# Variants of a minibinder against a 14-3-3 domain-containing protein

Target, a eukaryotic 14-3-3 domain-containing protein: MEKEREQQVYLARLAEQAERYDEMVEAMKSVAKLDVELTVEERNLLSVGYKNVIGARRASWRILSSIEQKEEAKGNEQNVKRIKDYRQRVEDELSKICNDILSVIDKHLIPSSSTGESTVFYYKMKGDYFRYLAEFKAGDDRKEAADQSLKAYEVR

Starting binder: DTLAKFLIALLENVDDEDDFDIAEFITKFDAEESDSPEAKEYLEEMGDGDWSKEDLYKLIELMEQ

A model of the two together, with the target as the first chain:
Amino acid sequence: MEKEREQQVYLARLAEQAERYDEMVEAMKSVAKLDVELTVEERNLLSVGYKNVIGARRASWRILSSIEQKEEAKGNEQNVKRIKDYRQRVEDELSKICNDILSVIDKHLIPSSSTGESTVFYYKMKGDYFRYLAEFKAGDDRKEAADQSLKAYEVR
Amino acid sequence: DTLAKFLIALLENVDDEDDFDIAEFITKFDAEESDSPEAKEYLEEMGDGDWSKEDLYKLIELMEQ
Repeated sequence: MEKEREQQVYLARLAEQAERYDEMVEAMKSVAKLDVELTVEERNLLSVGYKNVIGARRASWRILSSIEQKEEAKGNEQNVKRIKDYRQRVEDELSKICNDILSVIDKHLIPSSSTGESTVFYYKMKGDYFRYLAEFKAGDDRKEAADQSLKAYEVR
Repeated sequence: DTLAKFLIALLENVDDEDDFDIAEFITKFDAEESDSPEAKEYLEEMGDGDWSKEDLYKLIELMEQ
């Protein structure tokens, strides 16, 4: 019985209750990197942790994008420039978080998956985080993220 | 064509209100940036009221013309 694994899962449960989602994610990443098939609870803890971490940035991004449009309509060019700079910082965080979980999925989770149910779960997650990349990326990067999202969702 | 499939995927993968709000924002932004006069006209006609998922599907359809 893996004692380290049980300790990390317990820490993730505490982190969730304490609303400390960065620590929740780090605990469940440690479990994923053991390269063993995750239980339903462990998959859900990982998913919830990342959903909260990315969700904070997605909410920020929408708010800043909305304020930017409003200031642009008023002709406040200096404010638009300042908002764009701040939005770029949020977009850098979005990219880092999405690429982090996509890497964990590809390197640890899918390779350790032996059931249809876990495989479908991980490919759904893969589709989601490529979708989040496509929500804010532009041009060829957006097209690539969108294609990868659609492809991942097609896995049964 | 990938754009339309992606916008539909945004709507079909909505789990909560934040997902819908982002899907609405992005679909409207892309419609305004499109070369479709029909999509832009529909966007202007609908205005800032409450948009439904069906309204957004209609907007995506018009963008493909």

All structures and binding effects here are computed, not measured, and may be mistaken.

## Round 1

Binder isoleucine 22, which rests against target Arg58, Arg62 and Glu135, is mutated to aspartate. The change is predicted to impair binding. Asp22 forms salt bridges with both arginines but sits near the negative Glu135. That repulsion and the lost hydrophobic surface probably outweigh the new pairings.

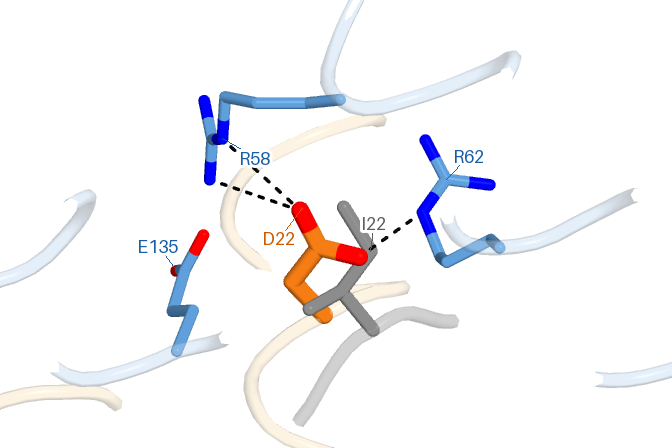
Isoleucine 22 (gray) to aspartate (orange), with target Arg58, Arg62 and Glu135 in blue. Here and below, any dashes link polar atoms that lie close in one sampled model; some don't hold up in repeat predictions, and the text doesn't count them.

## Round 2

Binder lysine 5, lying against target Leu150, changes to phenylalanine. The modelled interface deteriorates sharply. The ring only grazes Leu150, and binder Asp15 now approaches the like-charged target Asp128. A flexible lysine chain may fit this surface better than a rigid ring.

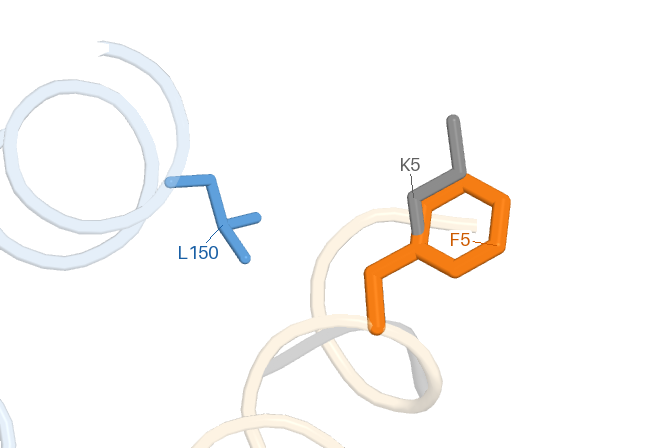
Lysine 5 to phenylalanine, beside target Leu150.

## Round 3

The mutation is aspartate 19 to glutamate, at the binder's salt bridge to target Arg58. It is expected to reduce affinity. Glu19 bridges both Arg58 and Arg131, but binder Asp15 loses target Lys124, and binder Asn13 trades target Tyr153 for Arg131. The longer side chain may gain its bridge at its neighbors' expense.

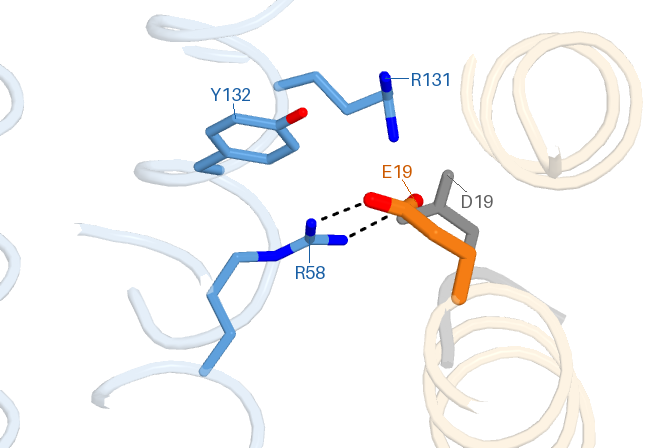
Aspartate 19 to glutamate, with target Arg58, Arg131 and Tyr132.

## Round 4

Binder aspartate 21, which touches target Arg62, goes to glutamine. The calculation disfavors it. Gln21 keeps the contact and adds a hydrogen bond, but a neutral amide probably cannot replace an acid's attraction to arginine.

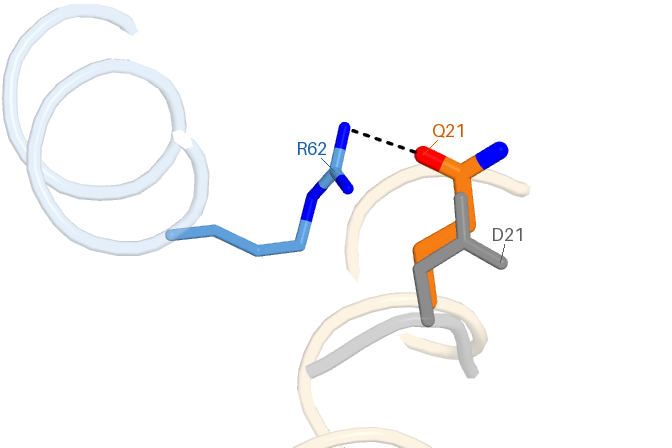
Aspartate 21 to glutamine, next to target Arg62.

## Round 5

This round takes binder isoleucine 22 to valine, where it meets target Arg58, Arg62 and Glu135. The mutation is expected to hurt greatly. No reliable pose emerges, so contacts cannot explain the result, though the missing methyl group may be needed to fill the site.

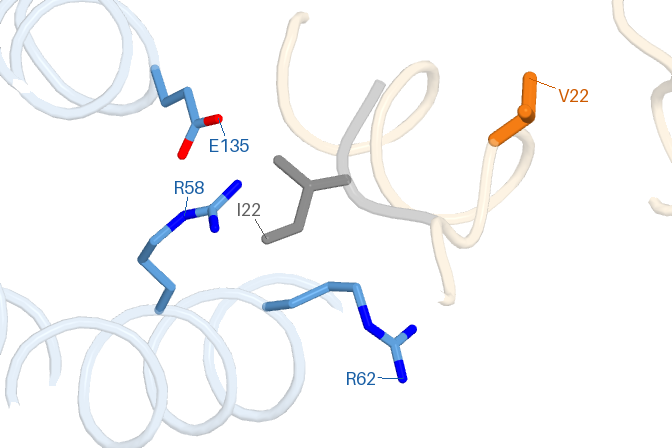
Isoleucine 22 to valine, laid onto the earlier pose with target Arg58, Arg62 and Glu135.

## Round 6

Binder isoleucine 22 changes to phenylalanine amid target Arg58, Arg62 and Glu135. Binding is predicted to be severely impaired, and the binder cannot be placed with confidence. Taken with aspartate and valine, this suggests a site that selects for shape as well as hydrophobicity.

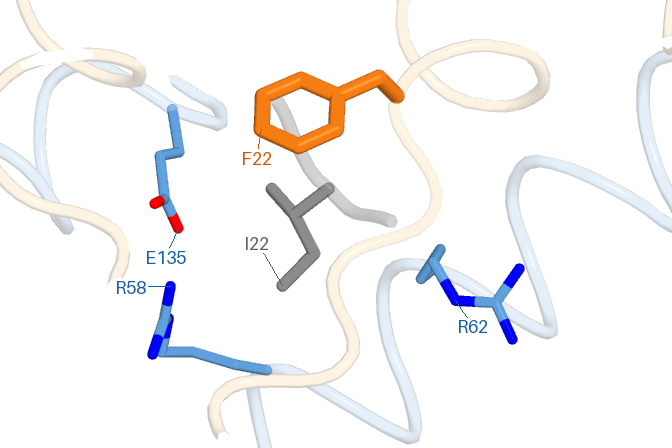
Isoleucine 22 to phenylalanine, overlaid on the earlier pose with target Arg58, Arg62 and Glu135.

## Round 7

Binder isoleucine 26, in contact with target Trp61 and Glu135, is mutated to threonine. The calculation strongly disfavors this. Thr26 loses both contacts and only brushes target Arg142, although binder Asp21 gains a salt bridge to target Arg62. A polar hydroxyl is probably a poor substitute for hydrocarbon beside the tryptophan.

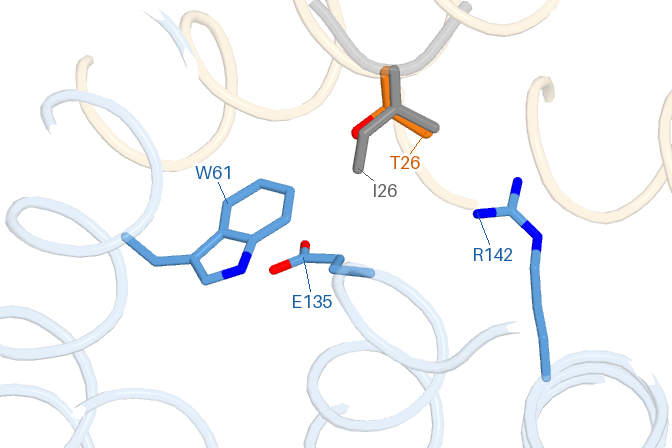
Isoleucine 26 to threonine, with target Trp61, Glu135 and Arg142.

## Round 8

Binder isoleucine 26 goes to methionine at the same contact with target Trp61 and Glu135. Affinity is expected to fall steeply. The pose is too uncertain to read, but a long, flexible chain may fit less well than a compact, branched one.

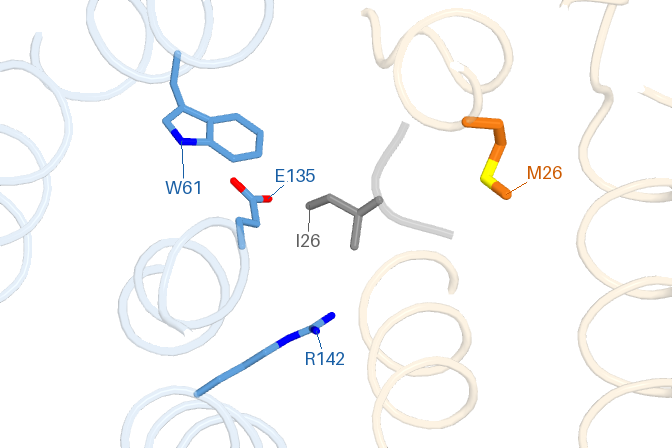
Isoleucine 26 to methionine, laid onto the earlier pose with target Trp61, Glu135 and Arg142.

## Round 9

Binder aspartate 30, salt-bridged to target Arg142, changes to tyrosine. This is predicted to impair binding greatly, and the starting design remains the incumbent. There is no dependable pose. Lost charge pairing is a plausible cause, as is added bulk.

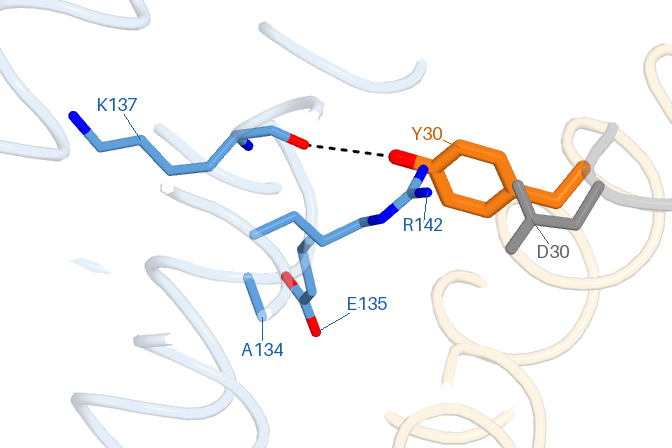
Aspartate 30 to tyrosine, with target Ala134, Glu135, Lys137 and Arg142.

## Round 10

Binder leucine 3, which hardly reaches target Arg142, is mutated to isoleucine. The modelled interface improves, and this variant becomes the incumbent. Ile3 settles against Arg142, while binder Phe6 gains contact with target Glu135. Branching nearer the backbone may seat the first helix more snugly.

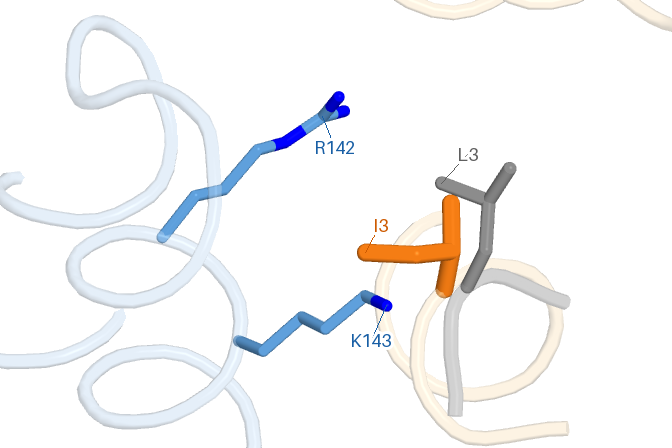
Leucine 3 to isoleucine, beside target Arg142 and Lys143.

## Round 11

Three binder mutations come together: lysine 5 to arginine, phenylalanine 6 to lysine and isoleucine 22 to arginine. On the target, Lys5 touches Leu150; Phe6 touches Arg131, Ala134, Glu135 and Ala146; and Ile22 touches Arg58, Arg62 and Glu135. The set is heavily disfavored by the calculation and is dropped.

The binder adopts a different pose. Arg5 has no stable partner, Lys6 skims target Glu154, and Arg22 lies against target Arg131 and Tyr153, near the like-charged Lys124. Swapping two hydrophobic anchors for positive charges probably suits this basic surface poorly, but no single mutation can be blamed.

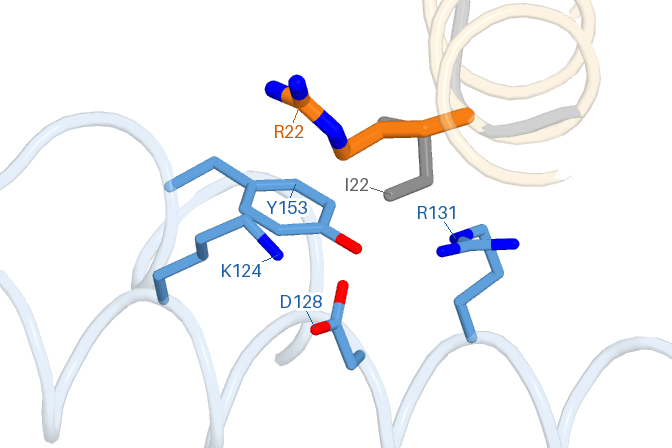
Isoleucine 22 to arginine, with the old binder laid onto the new pose by target Lys124, Asp128, Arg131 and Tyr153.

## Round 12

The binder's second helix takes phenylalanine 25 to leucine, isoleucine 26 to valine and phenylalanine 29 to valine. Phe25 covers target Trp61, Arg62, Ser65, Ser66 and Gln69, Ile26 meets Trp61 and Glu135, and Phe29 grazes Gln69. Together they are expected to enhance affinity, giving a new incumbent.

Leu25 retains only Trp61, while both valines keep their predecessors' contacts. The contacts do not explain the gain, and the credit belongs to the set.

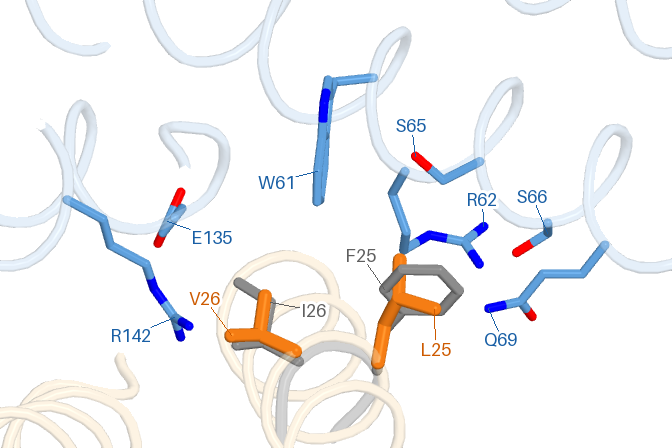
Phenylalanine 25 to leucine and isoleucine 26 to valine, with target residues including Trp61, Arg62, Gln69 and Glu135.

## Round 13

Binder leucine 25, touching only target Trp61, returns to phenylalanine. This is predicted to improve binding and is carried forward. The ring again reaches target Arg62, Ser65 and Gln69 as well, and its broader coverage probably explains the gain. Binder Asn13 picks up target Tyr153 and binder Asp15 bridges target Lys124, although binder Val26 eases off Trp61.

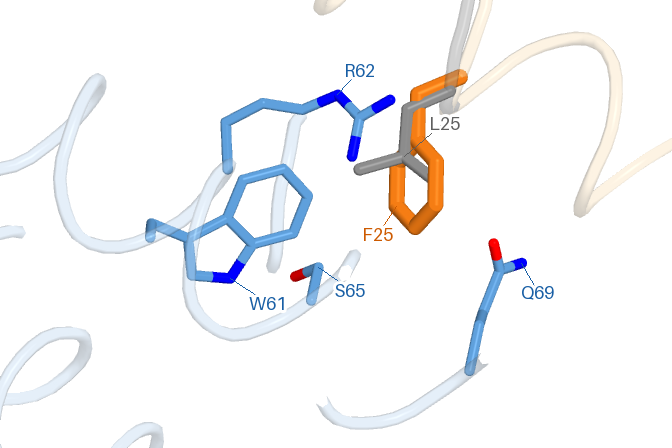
Leucine 25 to phenylalanine, with target Trp61, Arg62, Ser65 and Gln69.

## Round 14

Binder valine 29, in marginal contact with target Gln69, goes back to phenylalanine. The modelled interface deteriorates, so valine stays. The ring still only grazes Gln69. Binder Val26 regains target Trp61, but binder Asp15 and Asp21 lose their salt bridges to target Lys124 and Arg62. Bulk here may shift how the whole binder sits.

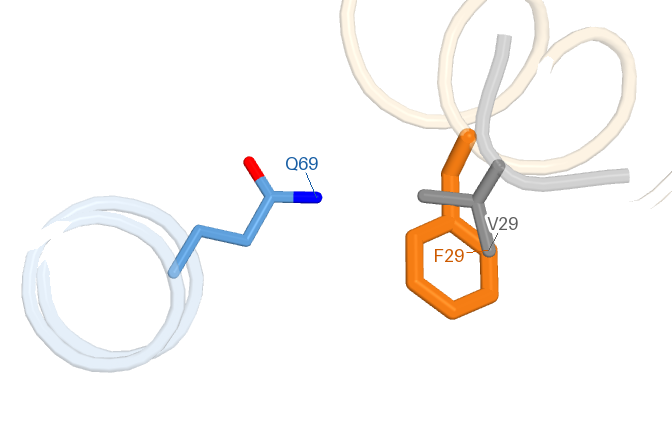
Valine 29 to phenylalanine, near target Gln69.

## Round 15

Binder isoleucine 3, nestled against target Arg142, is mutated to glutamate. A large reduction in affinity is expected. Glu3 does form a salt bridge with Arg142, which suggests that nonpolar packing matters more here than pairing with the charge.

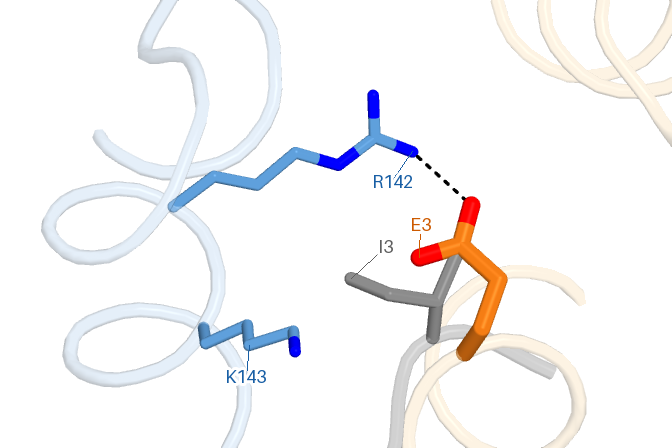
Isoleucine 3 to glutamate, beside target Arg142 and Lys143.

## Round 16

Binder asparagine 13, which lies against target Arg131 and Tyr153, changes to glutamate. It is strongly disfavored by the calculation. Glu13 pairs with target Arg156 instead, while binder Asp15 loses target Lys124 and binder Asp21 loses target Arg62. The new salt bridge may draw the binder out of position.

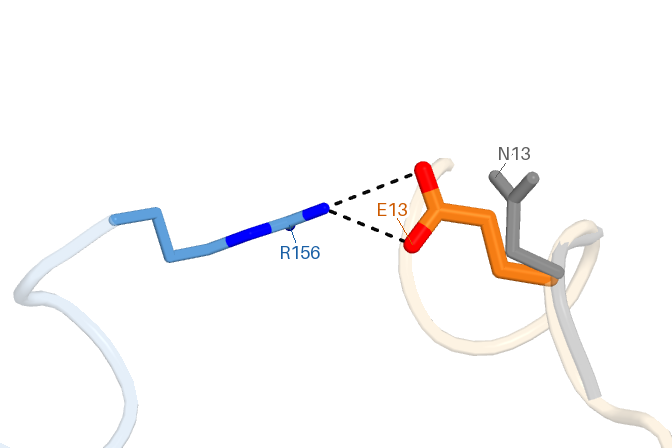
Asparagine 13 to glutamate, with the old binder laid onto the new pose near target Arg156.

## Round 17

Binder valine 26, now only lightly touching target Trp61, Glu135 and Arg142, goes to lysine. This is expected to hurt badly. No trustworthy pose is available, but length and charge both seem unwelcome where only isoleucine and valine have been tolerated.

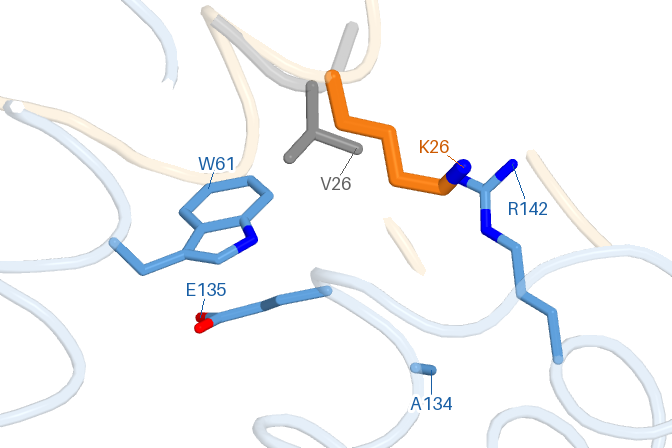
Valine 26 to lysine, overlaid on the earlier pose with target Trp61, Ala134, Glu135 and Arg142.

## Round 18

Binder leucine 10, resting on target Arg131, is mutated to serine. The calculation favors the change, and it joins the incumbent. Ser10 scarcely contacts Arg131, but binder Asp19 now bridges that arginine and binder Asn13 hydrogen-bonds to target Arg156. A smaller residue may make room for these polar contacts. They apparently outweigh binder Asp15 nearing target Asp128 and binder Asp21 losing its packing against target Arg62.

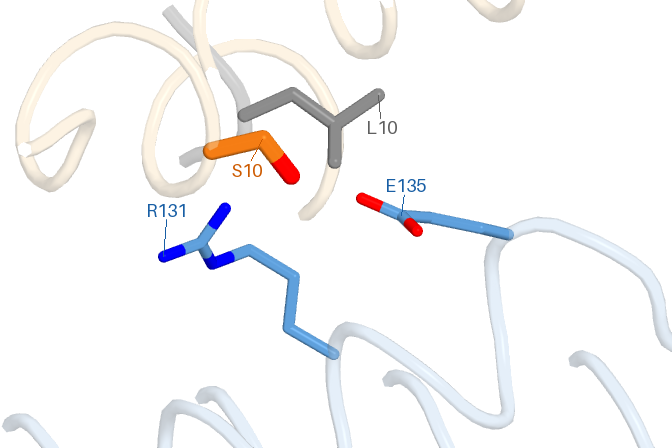
Leucine 10 to serine, with target Arg131 and Glu135.

## What the target wants from a binder

The best design overall comes from round 18: DTIAKFLIASLENVDDEDDFDIAEFVTKVDAEESDSPEAKEYLEEMGDGDWSKEDLYKLIELMEQ

It carries leucine 3 to isoleucine, leucine 10 to serine, isoleucine 26 to valine and phenylalanine 29 to valine. It is predicted to bind far better than the start, with a confidently modelled interface.

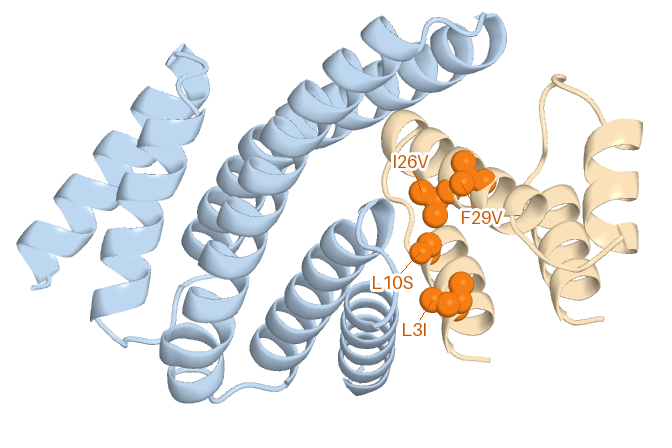
The final complex, with the target pale blue, the binder pale orange and side chains that differ from the start as orange spheres.

The predictions favor closely fitted hydrophobic residues on the binder's second helix: Ile22 among target Arg58, Arg62 and Glu135, Phe25 across the patch from Trp61 to Gln69, and valine or isoleucine at 26 beside Trp61. On the first helix, they favor Ile3 against target Arg142 and Lys5 along Leu150. Binder Phe6 contacts target Arg131, Ala134 and Ala146, though it is never varied alone.

Around this core, binder aspartates 15, 16, 19, 21 and 30 pair with target Lys124, Lys51, Arg58 plus Arg131, Arg62 and Arg142, respectively. The calculation also prefers neutral asparagine at binder position 13 and small side chains at 10 and 29.

The predictions argue against resizing Ile22, putting charge at the hydrophobic anchors, using polar or long side chains at 26, and replacing aspartates 19, 21 or 30. They also disfavor gaining a salt bridge at the price of core packing or other charge pairs.